Editing a nanobody against a nuclear transport factor 2 family protein

Target, from Defluviimonas: MTKLISAIVLPLAFVCEASAQESTEDVLMANLRGVGALDVDQILATYDDEATLITPTKIYSGRDAIRDFYEEFVQEFSQPDITMNSDGMNISGNTALLIWSGESPRNIYEYATETYIVESGKIVRHSFAGKITPKQ

Starting nanobody binder (both chains numbered sequentially): QVQLQESGGGLVQAGGSLRLSCAASGTTLRDYALGWYRQAPGKEREFVATINPSGSTLYADSVKGRFTISRDNAKNTVYLQMNSLKPEDTAVYYCAVLSYGGTIGWYWGQGTQVTVSS

Here is the predicted structure of the unmutated complex.
Amino acid sequence: MTKLISAIVLPLAFVCEASAQESTEDVLMANLRGVGALDVDQILATYDDEATLITPTKIYSGRDAIRDFYEEFVQEFSQPDITMNSDGMNISGNTALLIWSGESPRNIYEYATETYIVESGKIVRHSFAGKITPKQ
Amino acid sequence: QVQLQESGGGLVQAGGSLRLSCAASGTTLRDYALGWYRQAPGKEREFVATINPSGSTLYADSVKGRFTISRDNAKNTVYLQMNSLKPEDTAVYYCAVLSYGGTIGWYWGQGTQVTVSS
């Protein structure tokens, strides 16, 4: 007995946009869960093998280089008396923006931004910049 | 609301061992970063060790090779095994969980005194 599956007609553009935003949001939330758990393996699972992270002073090419960035982050935020605050988040298609602030014994993050570009369920591009004031 | 209770502190001779425990209530610790910190008299609180949900650990240089952090998710408990204790390890030891919500930061227990005599 052959079942005929009726096609549910959704506009291809609508389905692509909704799917892209849901995928981007899911990837961002998974990345942020890893960050909040100080878990570099969880964080890196959200990156493509050949992803790049661009910062004002260095470009981290590939997942292995991005690991070095997050290992330093985890060392800093394992210190006592740290805070991190989410100050805003916006997602449009495959692009996400996060605005945050925070503090550690080493730095004041007065205003920081992260931009993520997601393709095929992975972060392929990541840009980080902020006003970071070192502590003595 | 999370509550953390440390135990296992006390007086020990140099070269000895202690095992600290920290039981949590009000949350399940499985998905959180956990840590041990210490504060000696007249000093700032300092990092000792952390363990993340994947089981990866980080140690202060002063305790590497002597201290081991571990977690038992079924018992909702984090441990610090302290071996080869030195007088410099004398401090109040705090367990901590990296909190969630609007502001992320370490949430501390009440502390347990560890005193290492020479």

Every structure and every effect on binding described here comes from computation, not measurement.

1. Could P53->R, in the binder's CDR2, weaken the interaction with the target? Result: Yes, it likely weakens it greatly. The proline rests against target A37 and D39, and with arginine no reliable complex is modelled. A nearby aspartate might seem inviting to a positive charge, but this spot probably needs a compact, rigid residue.

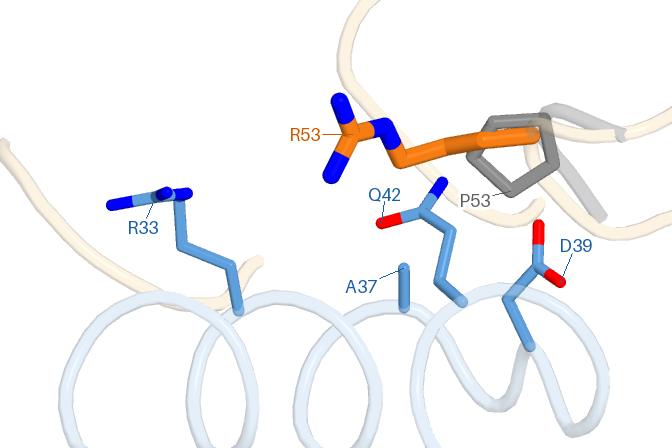
P53->R laid onto the earlier pose near target A37 and D39, with the old side chain gray, the new one orange and target residues blue. Each close-up shows one of several predicted models, with close polar atoms joined by dashes; the text follows the consensus of the predictions, so the two can differ.

2. Do the binder edits A33->M, T50->Q and S56->H together weaken binding? Result: Yes, predicted binding drops sharply. In CDR1, A33 sits against target A37 and L38, while T50 and S56 in CDR2 graze target S78 and D41. The variant's placement is uncertain. All three side chains grow, so crowding is plausible, but no single edit can be blamed.

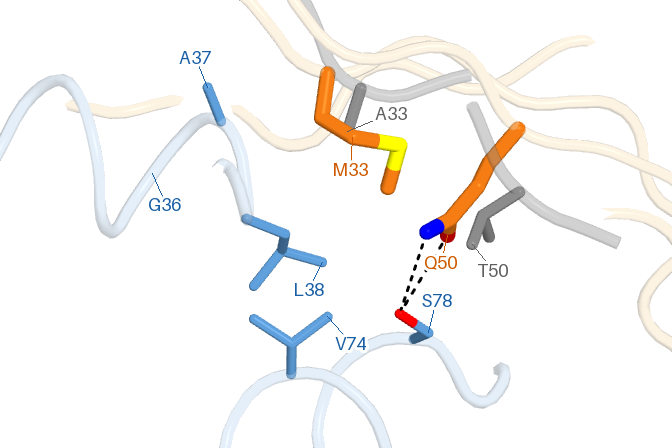
A33->M and T50->Q with target A37, L38 and S78.

3. Should a binder carrying D31->R, L98->D and G102->L bind worse than the running best? Result: Yes, it is expected to bind far worse, and it has no dependable pose. D31 in CDR1 only brushes target A37, and G102 in CDR3 skims target M84 to S86. L98, also in CDR3, lies against target L38. Putting a charge on that hydrophobic contact could be costly, though the edits are not separated.

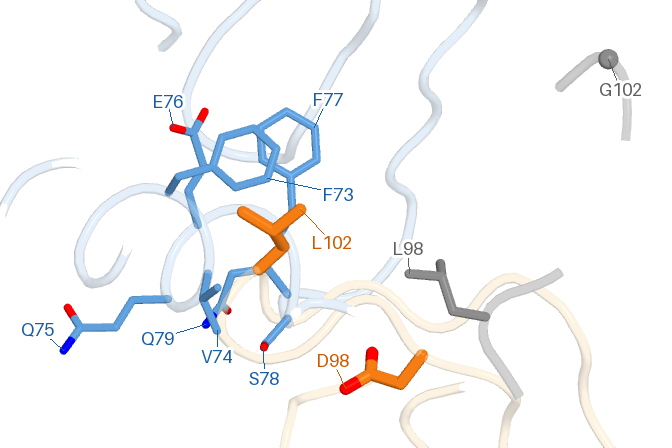
G102->L and L98->D laid onto the earlier pose, with target F73 to Q79.

4. Is the W106->Q variant, edited in CDR3, worth pursuing for binding? Result: No, it is predicted to bind much worse. The tryptophan covers target L38 and I82 and hydrogen-bonds to the backbone of target F77 and Q79. Glutamine yields no convincing complex, presumably because it offers polar groups without the broad hydrophobic ring.

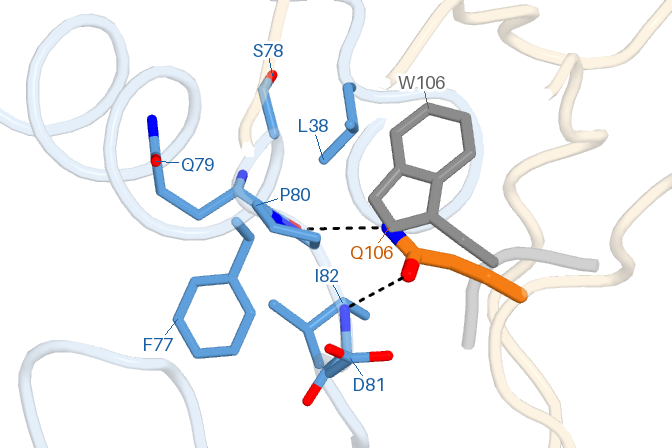
W106->Q with target L38, F77, Q79 and I82.

5. Does the binder edit L98->I damage the interface? Result: Yes, binding likely suffers badly. Isoleucine still meets target L38, and binder Y100 and W106 gain contact with target M84 and P80. However, binder T103 loses its hold on target N85, and binder I104 loses its backbone hydrogen bond to target M84. Branching closer to the backbone may shift CDR3 off this target strand.

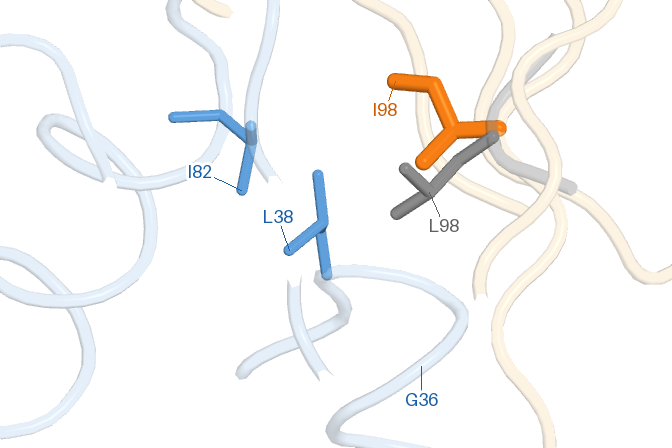
L98->I with target G36, L38 and I82.

6. What happens to affinity when W106->Y enters the binder? Result: Predicted affinity falls steeply. No trustworthy pose replaces the one in which tryptophan spans target L38 and I82. Since glutamine also fares poorly, the site seems to need tryptophan's particular size and hydrogen-bonding geometry, which another aromatic ring does not supply.

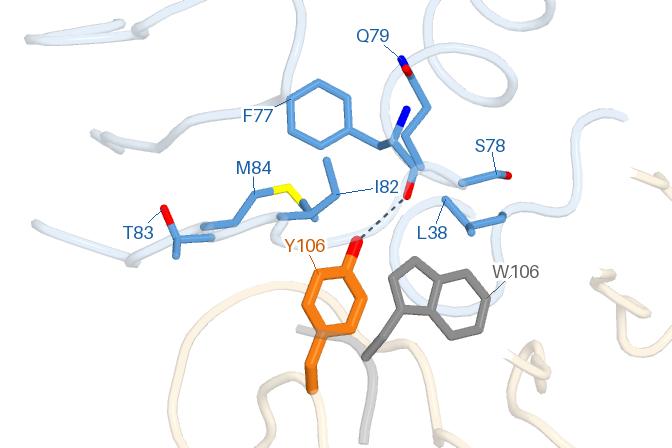
W106->Y with target L38, F77, Q79 and I82.

7. Could the binder edit L98->N weaken the interaction? Result: Yes, it likely weakens it. Leucine's packing against target L38 gives way to glancing contacts. Binder S99 and I104 pick up target G36, but binder T103 lets go of target N85, and framework Y37 stops packing against target S78. Hydrophobic isoleucine does even worse, so leucine's shape probably matters as well as its nonpolar character.

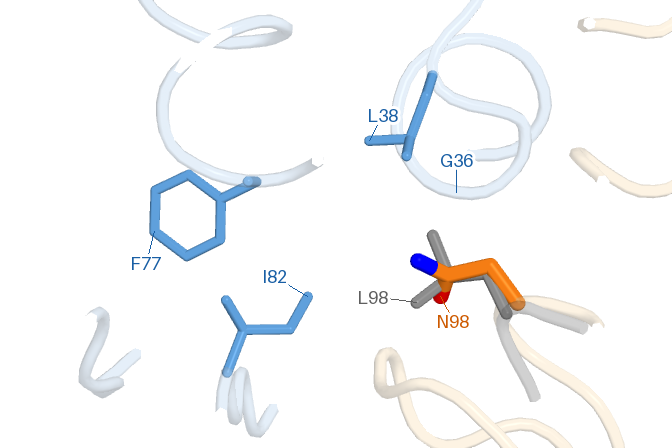
L98->N with target G36, L38, F77 and I82.

8. Does T103->R, in the binder's CDR3, weaken binding? Result: Yes, modelled binding is weaker. Threonine lies against target T83 and N85 and hydrogen-bonds to N85, whereas arginine keeps only T83. A short hydroxyl side chain appears better placed to pair with this strand than a long, flexible one.

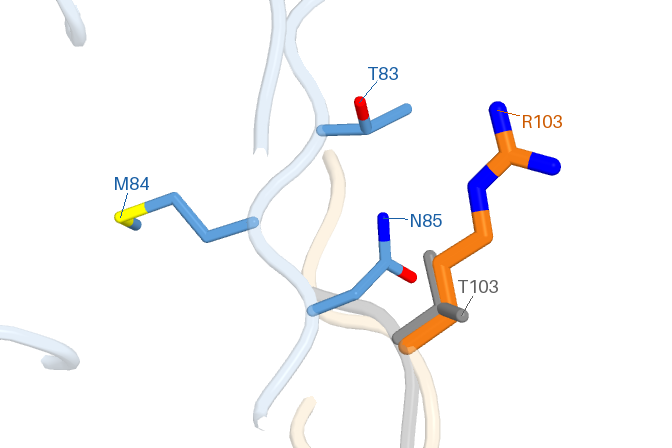
T103->R with target T83, M84 and N85.

9. Should a binder with G105->E, in CDR3, bind worse than the running best? Result: No, it is predicted to bind better, and it becomes the running best. Glycine just brushes target I82, and glutamate brushes both I82 and T83, while binder Y37 loses its packing against target S78. These contacts do not explain the gain.

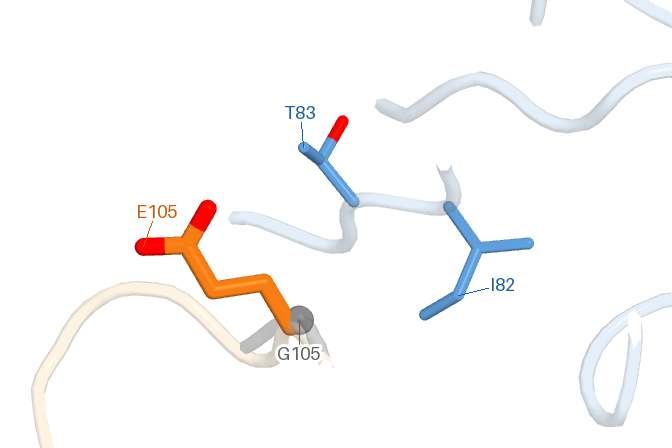
G105->E with target I82 and T83.

10. Is the S54->Y variant, edited in CDR2, worth pursuing? Result: No, its computed binding is far worse. Serine hydrogen-bonds to target D39 through both backbone and side chain, while tyrosine merely leans on it. Binder N52 also loses its bond to the target L38 backbone, and binder P53 loses D39. A new backbone bond from binder G102 to target S86 does not compensate. The large ring probably disrupts CDR2's close fit around the aspartate.

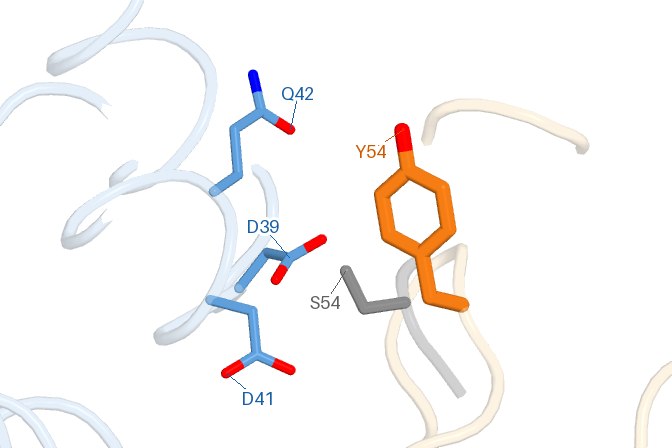
S54->Y with target D39, D41 and Q42.

11. Does A33->R, in the binder's CDR1, damage the interface? Result: Yes, binding likely suffers severely. Alanine's methyl group nestles against target A37 and L38, and the arginine variant cannot be placed with confidence. This nonpolar spot seems to have little room for a long, charged side chain.

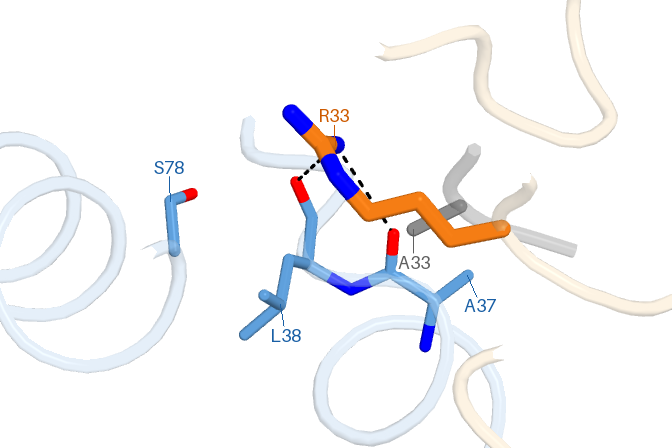
A33->R with target A37, L38 and S78.

12. What happens to affinity with I104->Y in the binder's CDR3? Result: Affinity is predicted to fall. Tyrosine keeps both the packing and the backbone hydrogen bond with target M84, and it also reaches target G36. The contacts leave the loss unexplained, and they show that touching more of the target need not help.

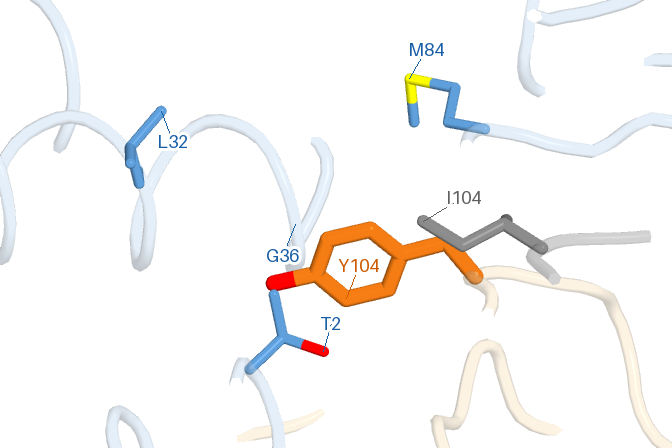
I104->Y with target L32, G36 and M84.

13. Could Y32->K, in the binder's CDR1, weaken the interaction? Result: Unlikely; it should strengthen it, and the edit joins G105->E in the running best. Neither tyrosine nor lysine makes lasting contact with the target here. Binder Y100 now rests against target L32, so the benefit may be indirect, through the positioning of CDR3.

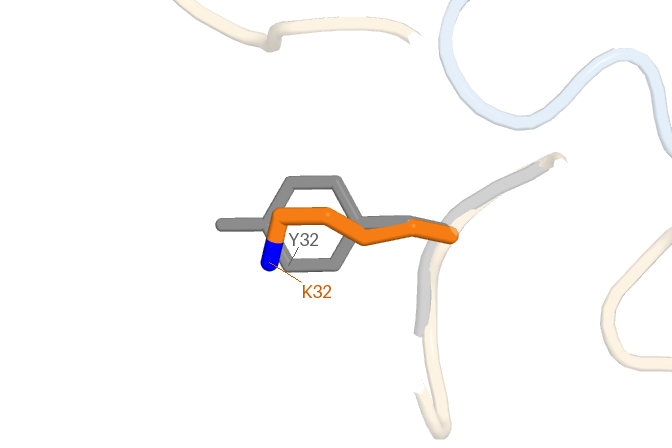
Y32->K, with no target residue near enough to draw.

14. Do the binder edits N52->H, P53->Y and L98->W together weaken binding? Result: Yes, by a wide margin in the prediction, which finds no settled pose. N52 bonds to the target L38 backbone, P53 meets target A37 and D39, and L98 meets L38. Three bulky rings probably overcrowd this stretch, though their separate effects are unknown.

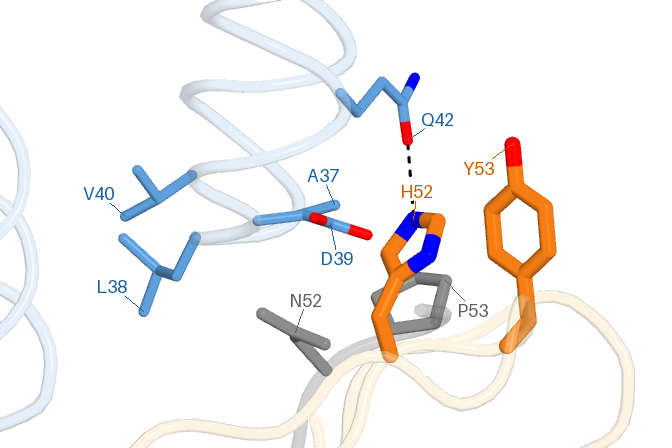
N52->H and P53->Y with target A37, L38 and D39.

15. Should a binder with D31->L, A33->V and S56->G bind worse than the running best? Result: Yes, weaker binding is expected. Valine keeps alanine's contacts with target A37 and L38, while positions 31 and 56 lose their faint ones with target A37 and D41. Binder P53 slips off target D39, binder S54 loses its backbone bond to D39, and binder Y100 leaves target L32. A looser grip on D39 may explain the decline, whichever edit causes it.

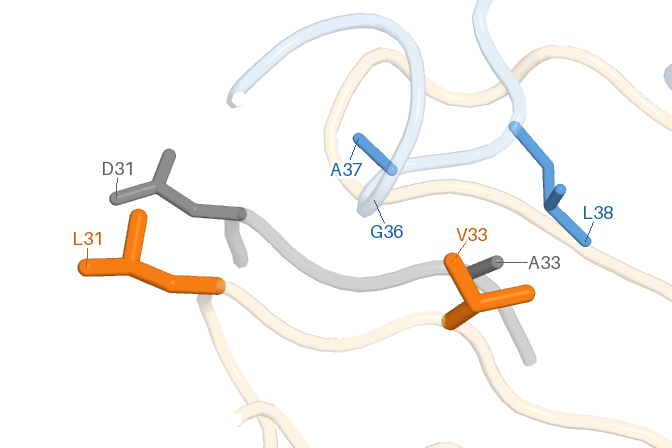
A33->V and D31->L with target G36, A37 and L38.

16. Is the variant with binder edits S54->T, L58->P and Y100->H worth pursuing? Result: No, it is modelled to bind worse. Threonine preserves both hydrogen bonds to target D39 and adds packing against D39 and D41. Proline gives up leucine's contact with target Q75. Histidine only grazes target G36, where tyrosine lay along target L32, R33 and G36 and bonded to the backbone of the first two. These losses are plausible causes, but neither is tested alone.

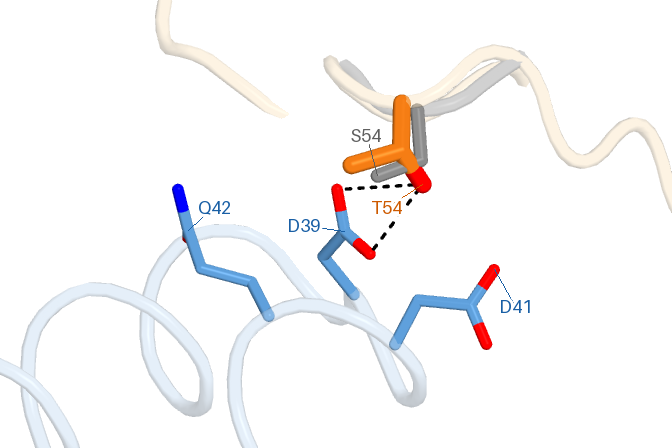
S54->T with target D39, D41 and Q42.

17. Do the binder edits N52->S, S56->G and S99->H damage the interface? Result: No, they likely benefit binding, and all three enter the running best. Serine 52 trades asparagine's bond to the target L38 backbone for one to target D39. Glycine 56 drops a faint contact with target D41, and position 99 has no lasting contact before or after. Binder T50 gains a hydrogen bond to target S78, although binder Y100 stops packing against target L32 and G36. The new bonds may account for the gain, but the credit belongs to the set.

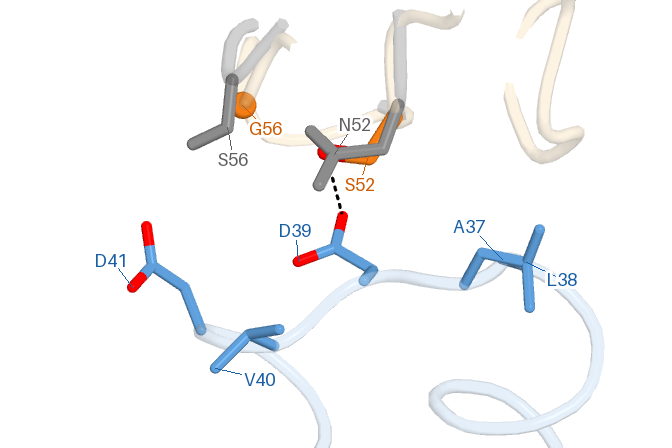
N52->S and S56->G with target L38, D39 and D41.

18. What happens to affinity with R30->S in the binder's CDR1? Result: Predicted affinity holds about steady, so the running best keeps its arginine. Neither side chain engages the target consistently, which probably explains the indifference.

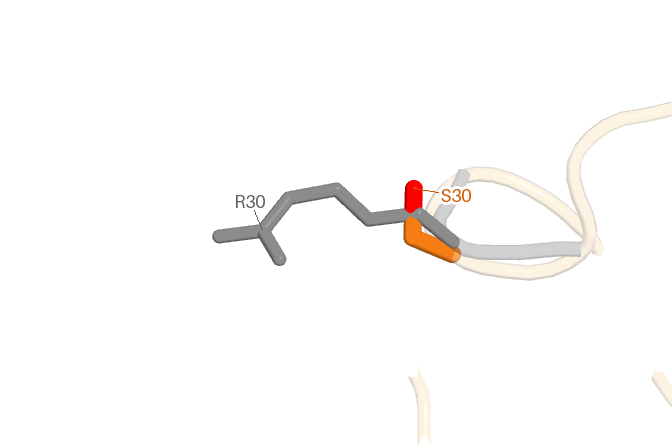
R30->S, with no target residue near enough to draw.

The best design overall is variant 17, carrying Y32->K, N52->S, S56->G, S99->H and G105->E. It has a confidently modelled interface and is predicted to bind far better than the start.

Final sequence: QVQLQESGGGLVQAGGSLRLSCAASGTTLRDKALGWYRQAPGKEREFVATISPSGGTLYADSVKGRFTISRDNAKNTVYLQMNSLKPEDTAVYYCAVLHYGGTIEWYWGQGTQVTVSS

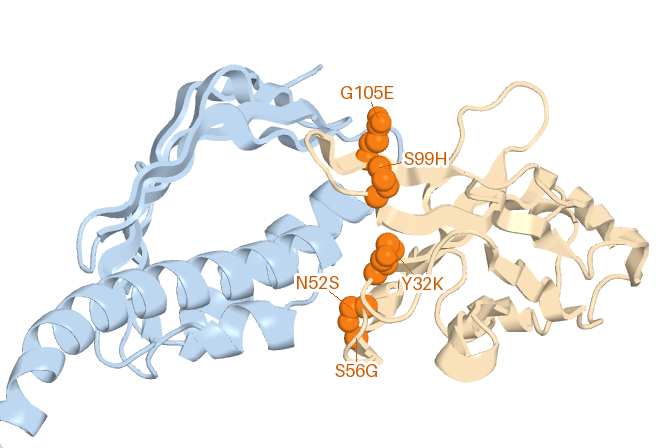
The final complex, with the target pale blue, the binder pale orange and side chains that differ from the start as orange spheres.

What does this target want from a binder? The predictions favor a close nonpolar fit around target A37, L38 and I82, supplied by a small A33, leucine at 98 and tryptophan at 106. At target D39 they favor small hydroxyl side chains at binder 52 and 54, flanking P53. Along the target strand, binder I104 pairs with the M84 backbone and binder T103 bonds to N85. Binder Y37, F47 and T50 gather around target S78, binder L58 meets target V74 and Q75, and binder W108 meets target P80.

The predictions argue against replacing binder L98 or W106, even with similar residues, and against long or bulky side chains at 33, 53, 54, 103 and 104. They favor keeping that core and making changes around its edges, as with K32 and E105.